The target is a stress responsive protein from Bacteroidota.

Target sequence: MVKHVVMWRFKDEANGNTKSENIKKTIEILQSLKGKIETLSSLETGENFNPSEAAFDLVLITTHPDKEGLDAYQTHPDHKEAGAFIGSVVSERVVTDFEF

Starting nanobody, numbered sequentially: QVQLAESGGGLVQAGGSLRLSCAASGRTDNFNPNGWFRQAPGKERDFVAGIVWFVSYTYYADSVKGRFTITRDNYKNTLYLQMDSLKPEDTAVYYCKGSLWNEGSYGSEDVWGQGTLVTVSS

Here is the predicted structure of the unmutated complex.
Amino acid sequence: MVKHVVMWRFKDEANGNTKSENIKKTIEILQSLKGKIETLSSLETGENFNPSEAAFDLVLITTHPDKEGLDAYQTHPDHKEAGAFIGSVVSERVVTDFEF
Amino acid sequence: QVQLAESGGGLVQAGGSLRLSCAASGRTDNFNPNGWFRQAPGKERDFVAGIVWFVSYTYYADSVKGRFTITRDNYKNTLYLQMDSLKPEDTAVYYCKGSLWNEGSYGSEDVWGQGTLVTVSS
């Protein structure tokens, strides 16, 4: 199994919306990927509640059957559209992919 | 390779309307155009409108909200921008964009059209 962990920091404002509004829309879009992509085994999101210098704003955790399954998820048209929106509202992205 | 071609630009008086089209051609498997941008002379390319089709969500720059409408025909692989109540400040070259998947990269390879000029006269 493969786990894909992504964290974002959001812009203070983007597309005429506040950071809070853009975080909520991002969660809605990401959660809507559930059941649409065959190789997406699980999807969790979490909004950070503990501010600090090191803190990010939102985490995405997905699981996939294998590395090919992660690639199929990332190449899926719906994922690419979600990514285009998210890219327009975030300032920073970090990622860790690992086997388990 | 995927190619994007914009059309529908032209000269229009303030208060008028135009409809832009963006057609994708070539190897279009799992690729759809999803955004419009514009560039006025001497300025950076600015976001105009975008779509997340699978959740029926459209989003717009503040300067065009209520006047511009983005739509897409997934069957024709074509993105549209309906521009109403046009203003002289809308004068720009308009580009459509899609994201071609490059393995392991988030949004790493953008595909842009050649652009179509919109001129709005007072």
């Amino acid at each position: 199994m493969v786990k894909h962990v992504v964290m974002w920091r959001f812009k203070d404002e983007a597309n005429g919306n506040t950071k809070s509004e853009n975080i909520k829309k991002t969660i809605e879009i990401l959660q809507s990927l559930k059941g649409k992509i065959e190789t997406l085994s699980s999807l969790e999101t979490g909004e950070n509640f503990n501010p600090s210098e090191a803190a990010f704003d939102l985490v995405l955790i997905t699981t996939h059957p294998d590395k090919e399954g992660l690639d199929a998820y990332q190449t899926h048209p719906d994922h690419k559209e979600a990514g285009a929106f998210i890219g327009s509202v975030v300032s920073e992205r970090v990622v860790t992919d690992f086997e388990f | 390779q995927v190619q994007l071609a914009e059309s529908g630009g032209g000269l229009v008086q303030a208060g008028g309307s135009l409809r832009l089209s963006c057609a994708a051609s070539g190897r279009t498997d799992n690729f759809n155009p999803n955004g419009w941008f514009r560039q006025a002379p001497g300025k950076e390319r600015d976001f105009v409108a975008g779509i997340v089709w699978f959740v029926s969500y459209t989003y717009y720059a503040d300067s065009v909200k209520g006047r511009f409408t983005i739509t897409r025909d997934n069957y024709k692989n074509t993105l549209y921008l309906q521009m109403d109540s046009l203003k002289p400040e809308d004068t720009a070259v308009y580009y459509c964009k899609g994201s071609l998947w490059n393995e392991g990269s988030y949004g790493s390879e953008d595909v842009w059209g050649q652009g179509t000029l919109v001129t709005v006269s007072s």

All structures and binding outcomes here are computed, not measured.

## Candidate 1

The binder receives N30S, Y59L and W101N. N30 grazes target T75, P77 and K80, Y59 packs against target N15 and F85, and W101 against Q74, T75 and K80. Predicted binding is judged worse than that of the starting design, which remains the running best.

The pose shifts: S30 meets target K80, L59 keeps only N15, and N101 moves to G83 and A84. Losing two aromatic surfaces may be the cost.

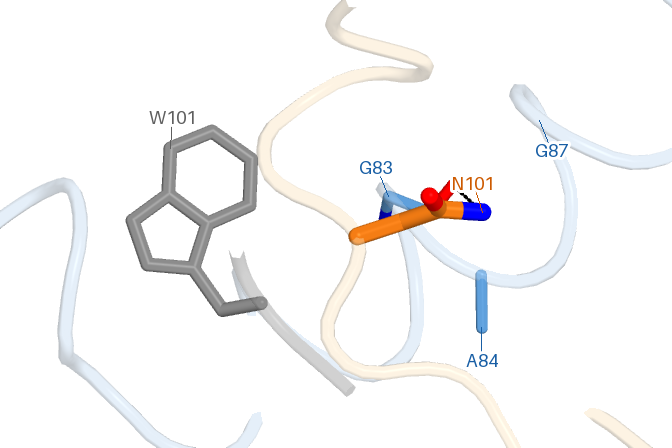
W101N near target G83, A84 and G87, with the old side chain gray, the new one orange and target residues blue. In every panel, a dashed line is a polar contact in that particular model; the text counts only contacts that most of the models share.

## Candidate 2

N30S is now combined with Y59T and Y106D; Y106 has no steady target contact. The mutations produce essentially unaltered predicted binding and are not kept.

In a shifted pose, S30 hydrogen-bonds to target K80 and T59 to the N15 backbone, while D106 skims R93. These polar contacts may offset the lost packing against target F85.

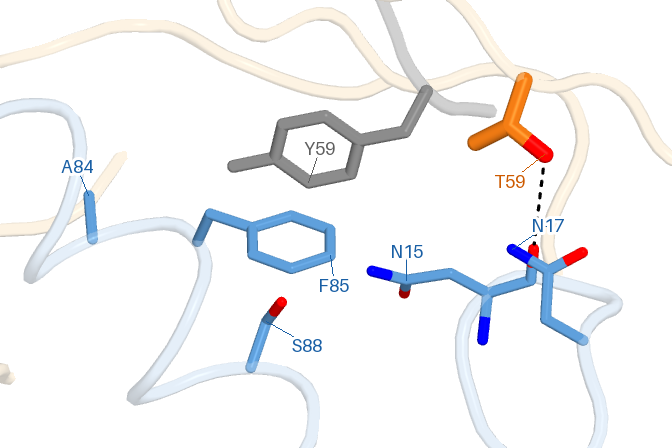
Y59T with target N15, N17, A84, F85 and S88.

## Candidate 3

The mutations are N32T, W53P and Y57R. N32 brushes target E81, the W53 backbone hydrogen-bonds to it, and Y57 lies against target K25 and F85. Interaction is predicted to be strongly disfavoured, and the running best stands.

No reliable pose emerges. Proline cannot donate a backbone hydrogen bond, and arginine could repel target K25, but neither effect is isolated.

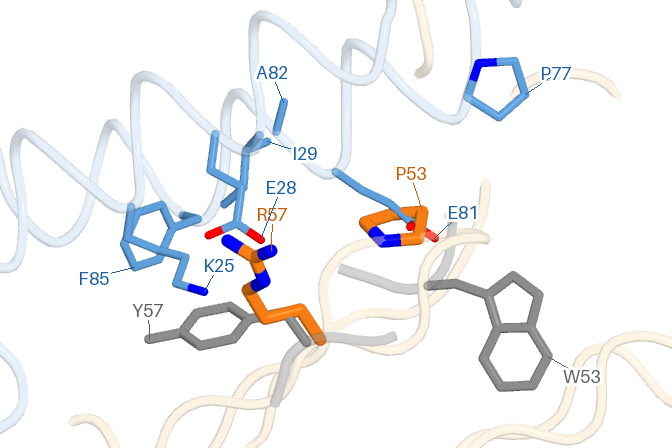
Y57R and W53P overlaid on the earlier pose, with target residues including K25, E81 and F85.

## Candidate 4

S105T and Y106G alter two CDR3 residues without steady target contacts. Predicted affinity stands about level with the running best, which is retained.

T105 stays clear and G106 only grazes target R93, suggesting that neither position contributes much in this pose.

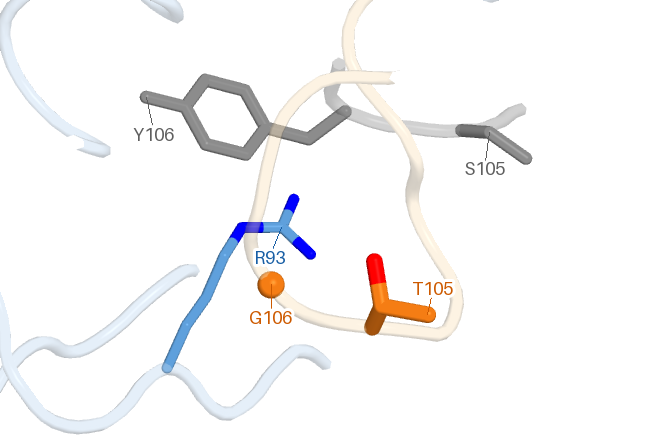
Y106G and S105T with target R93.

## Candidate 5

This candidate carries N34Y, Y59S and W101L. N34 lightly touches target E81 and A84, Y59 covers N15 and F85, and W101 meets Q74, T75 and K80. Predicted binding is judged far worse, and the mutations are dropped.

The binder cannot be placed with confidence. Removing two contacting aromatics or crowding position 34 could each be responsible.

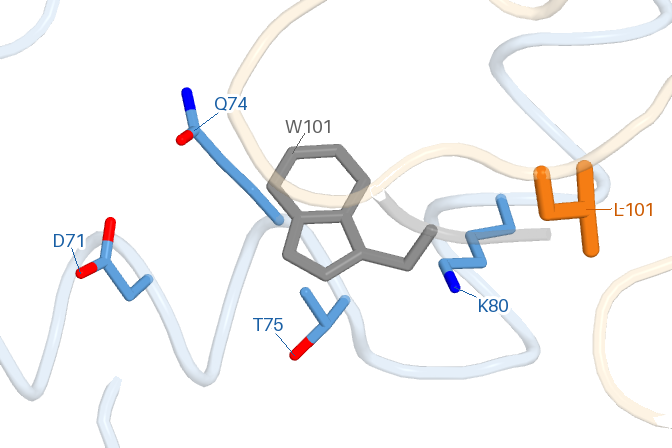
W101L with target D71, Q74, T75 and K80.

## Candidate 6

N32T is paired with G107V. N32 brushes target E81, and G107 makes no steady contact. The pair produces tighter predicted binding and becomes the running best.

Neither position gains a contact, but the pose shifts. Binder N30 hydrogen-bonds to target K80, while binder F54 trades S32 and K36 for I29 and a backbone hydrogen bond to E81. The β-branched replacements may act indirectly, by shaping the loops.

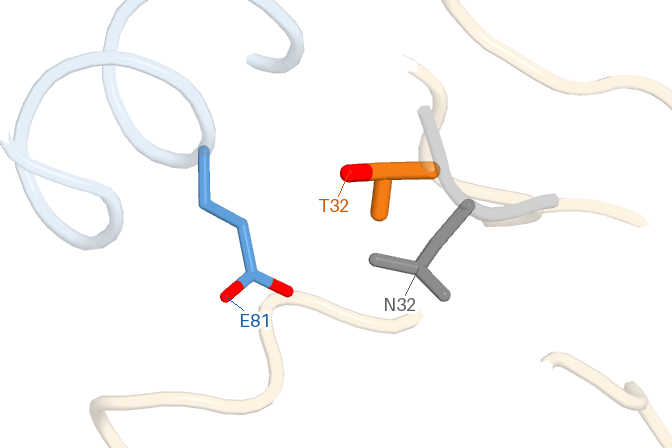
N32T with target E81.

## Candidate 7

F54R replaces a CDR2 ring that packs against target I29, L33, D78, E81 and A82. Interaction is predicted to be disfavoured, so F54 stays.

R54 keeps the backbone bond to target E81 and forms a salt bridge with D78, but leaves I29, L33 and A82. The charge pair apparently fails to replace that hydrophobic packing.

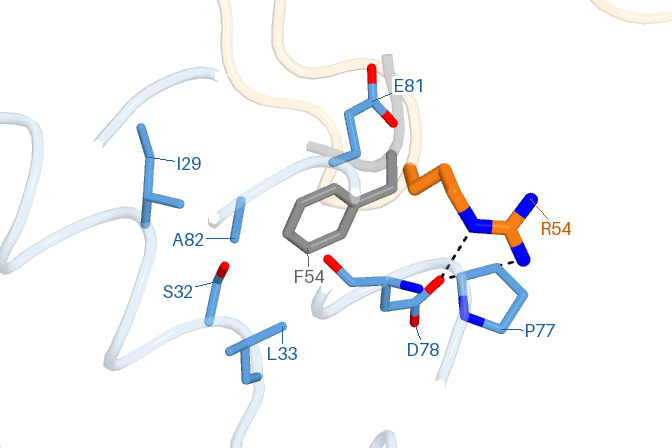
F54R with target residues including I29, L33, D78 and A82.

## Candidate 8

V52L enlarges a side chain resting on target E81 and F85. Predicted affinity falls far below that of the running best, and valine is retained.

L52 keeps both contacts and adds target I29, so lost contacts are not the explanation. Leucine may be too long for the space.

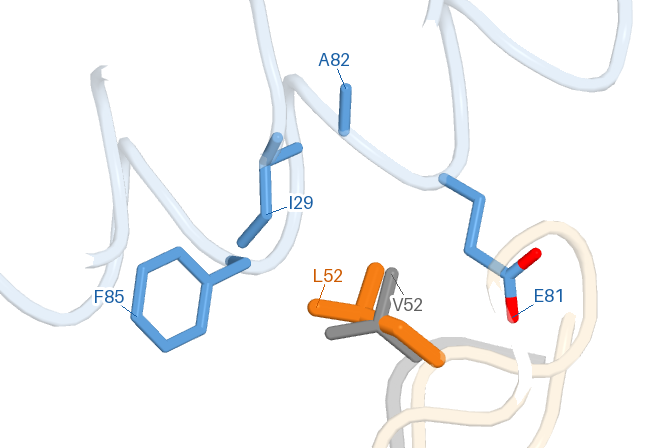
V52L with target I29, E81, A82 and F85.

## Candidate 9

S108K alters a residue in marginal contact with target A84. Predicted binding is judged equivalent, leaving the running best unchanged.

K108 finds no steady partner and probably points into solvent.

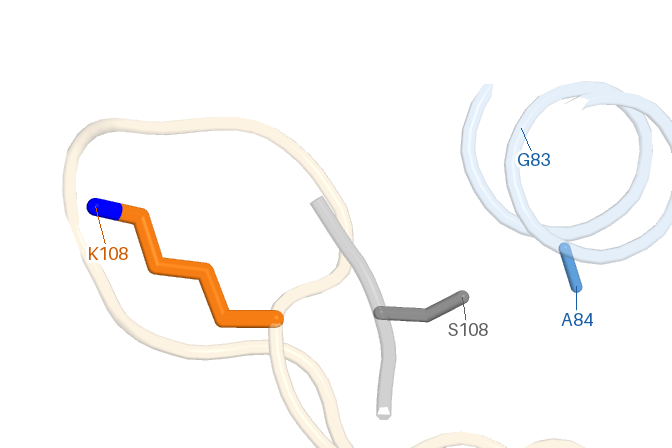
S108K with target G83 and A84.

## Candidate 10

F54L, Y57D and Y59L replace the rings that contact target I29 and L33 (F54), K25 (Y57), and N15 and F85 (Y59). They produce much weaker predicted binding and are discarded.

No dependable pose is found. CDR2 probably needs some of this aromatic surface, although the individual losses cannot be separated.

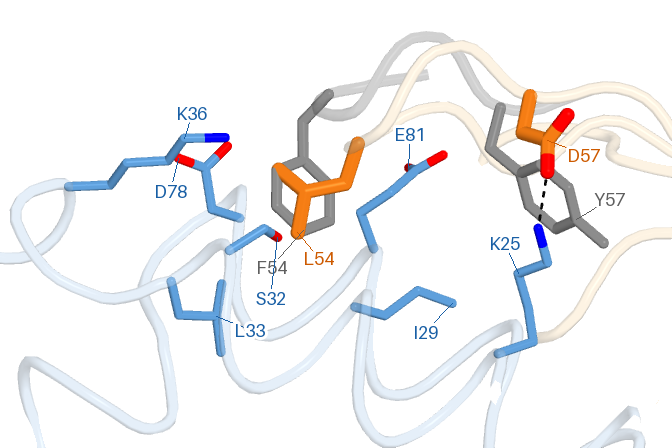
F54L and Y57D with target residues including K25, I29, L33 and E81.

## Candidate 11

I51F changes a residue that scarcely reaches target E81. Interaction is predicted to be strongly disfavoured, and I51 stays.

F51 has no steady target contact, and binder W53 gains packing against target E81. Contacts do not explain the loss; the ring may disturb the nanobody's own packing beneath CDR2.

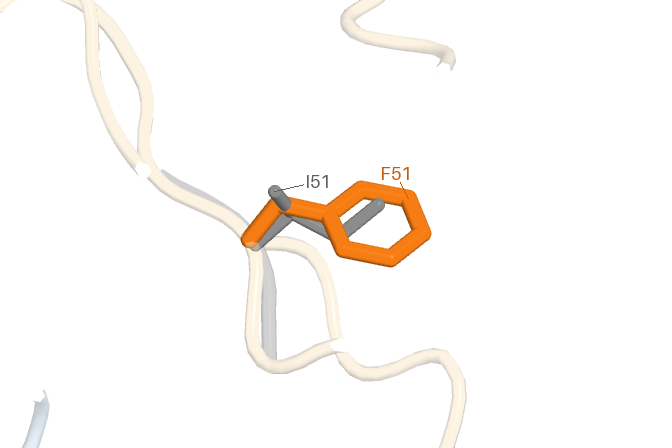
Close-up of I51F, with no target residue near enough to draw.

## Candidate 12

G104R replaces a CDR3 glycine with no steady target contact. Predicted affinity stands above that of the running best, and the mutation is carried forward.

R104 makes no steady contact either, leaving the gain unexplained. Reduced loop flexibility or longer-range electrostatics may contribute.

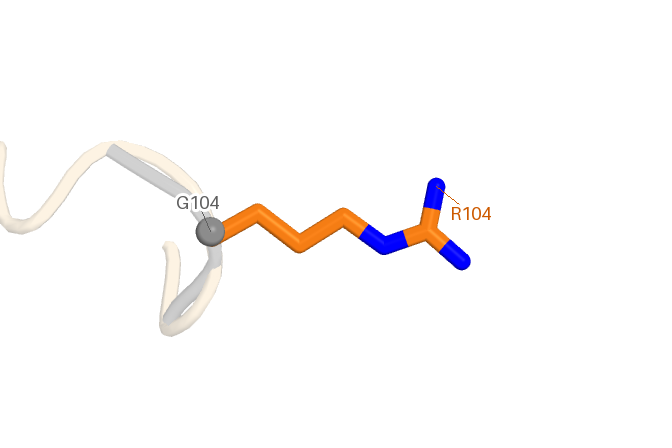
Close-up of G104R, with no target residue near enough to draw.

## Candidate 13

S99E alters a residue just touching target A84. Predicted binding is judged far worse, so serine remains.

E99 packs against target A84, where a carboxylate may lose hydration without gaining a compensating charge.

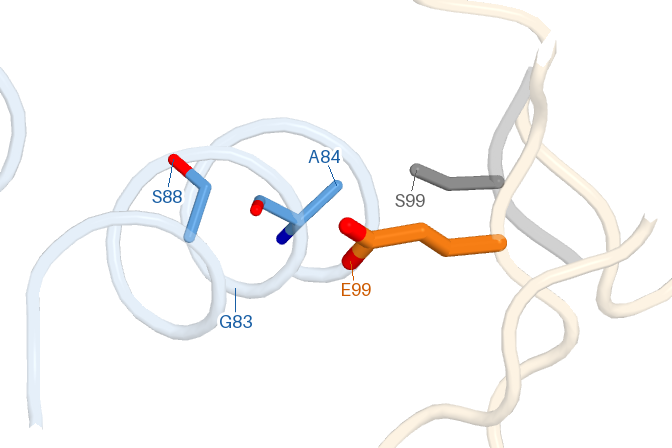
S99E with target G83, A84 and S88.

## Candidate 14

The mutations are W53S, S105T and S108N. The W53 backbone bonds to target E81, S105 has no steady contact, and S108 grazes target A84. Together they produce tighter predicted binding and become the running best.

S53 preserves the backbone bond, so tryptophan appears dispensable, and T105 stays clear. N108 hydrogen-bonds to the target K80 backbone and packs against A84, a plausible but unisolated source of the gain.

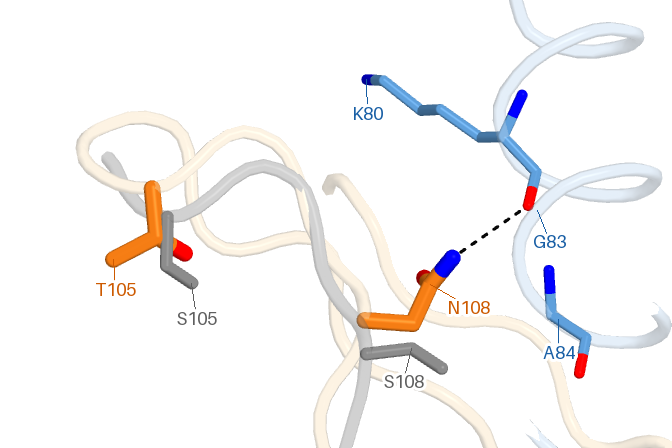
S108N and S105T with target K80, G83 and A84.

## Candidate 15

Y59H exchanges the ring lying against target N15 and F85. Interaction is predicted to be disfavoured, and tyrosine is kept.

H59 hydrogen-bonds to target N17 and the N15 backbone but leaves F85, while binder N108 switches its backbone partner from target K80 to G83. The new bonds may not repay these changes, though candidate 2 loses the same F85 contact without a net penalty.

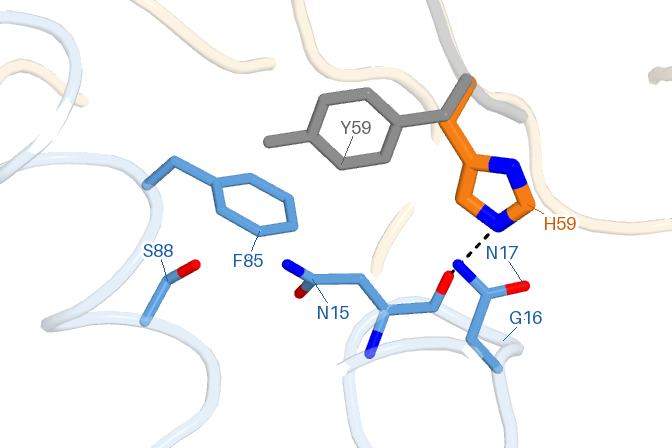
Y59H with target N15, G16, N17, F85 and S88.

## Candidate 16

F54R returns with Y57F and Y106F. F54 covers target I29 and L33, and Y57 contacts K25 and F85; Y106 now hydrogen-bonds to target D71 and packs against Q74. Predicted affinity falls far below that of the running best, which stands.

The pose shifts, and R54 again trades hydrophobic packing for target D78. F57 swaps target F85 for I29, F106 moves to R93, and binder W101 and N108 lose their K80 contacts. Removing both hydroxyls may compound the F54R penalty.

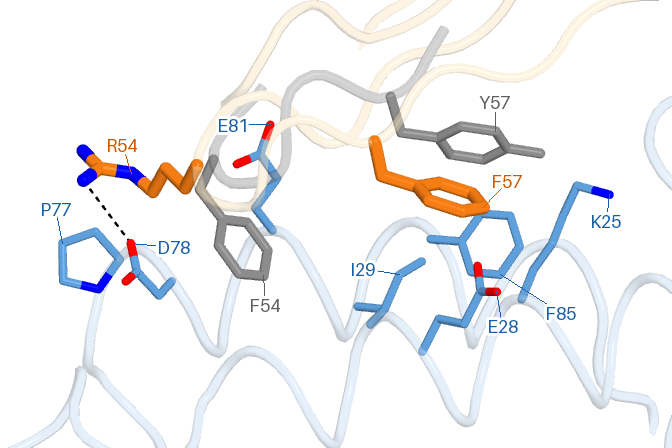
F54R and Y57F with target residues including K25, I29, D78 and F85.

## Candidate 17

This candidate combines V52T, Y59F and N108L. V52 contacts target E81 and F85, Y59 contacts N15 and F85, and N108 bonds to the K80 backbone. Predicted binding is judged far worse, and none is adopted.

No reliable pose results. Threonine adds polarity at a packed position and leucine cannot make the asparagine's hydrogen bond, but the cause is unresolved.

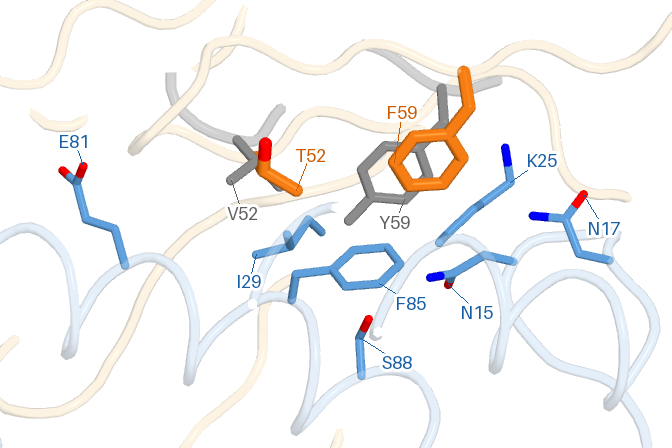
Y59F and V52T with target residues including N15, E81 and F85.

## Candidate 18

Y59F alone removes the hydroxyl from the ring against target N15 and F85. It produces essentially unaltered predicted binding, and the running best is retained.

F59 keeps both contacts, so the hydroxyl appears unnecessary. This points to V52T, N108L or the combination as the problem in candidate 17.

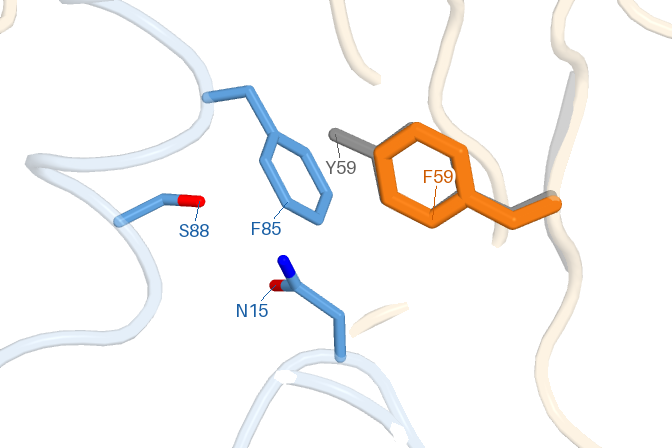
Y59F with target N15, F85 and S88.

## What the predictions favour

The best design is candidate 14, which carries N32T, W53S, G104R, S105T, G107V and S108N and is predicted to bind far better than the start.

Final sequence: QVQLAESGGGLVQAGGSLRLSCAASGRTDNFTPNGWFRQAPGKERDFVAGIVSFVSYTYYADSVKGRFTITRDNYKNTLYLQMDSLKPEDTAVYYCKGSLWNERTYVNEDVWGQGTLVTVSS

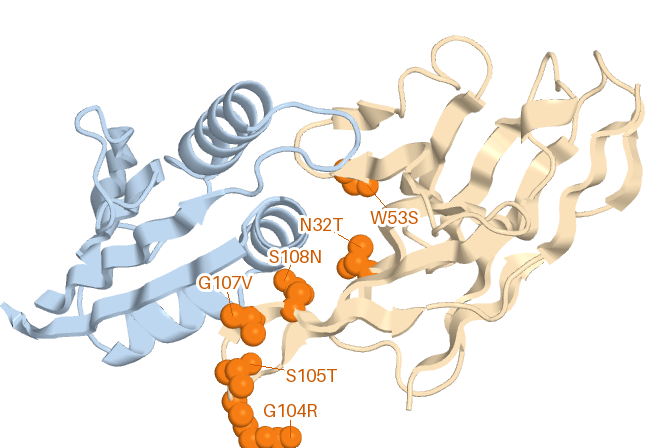
The final complex, with the target pale blue, the binder pale orange and mutated side chains as orange spheres.

The predictions favour a hydrophobic CDR2 face on the target's helices: compact valine at binder position 52 against target E81 and F85, phenylalanine at 54 against I29, L33 and A82, and tyrosine at 57 against K25 and F85. Tyrosine or phenylalanine suits binder position 59, against target N15 and F85.

Polar contacts surround this packing. Target E81 pairs with binder R72 and the backbone at 53 and 54, while target K80 hydrogen-bonds with binder N30 and N108 and packs against W101. Binder Y106 reaches target D71, and V107 rests on R93, although these contacts are not tested individually.

The predictions disfavour extra bulk at binder positions 51 and 52, arginine at 54, histidine at 59, glutamate at 99, and removing several interface aromatics at once. Additional contacts alone do not ensure better predicted binding, and loop mutations that make none can still improve it.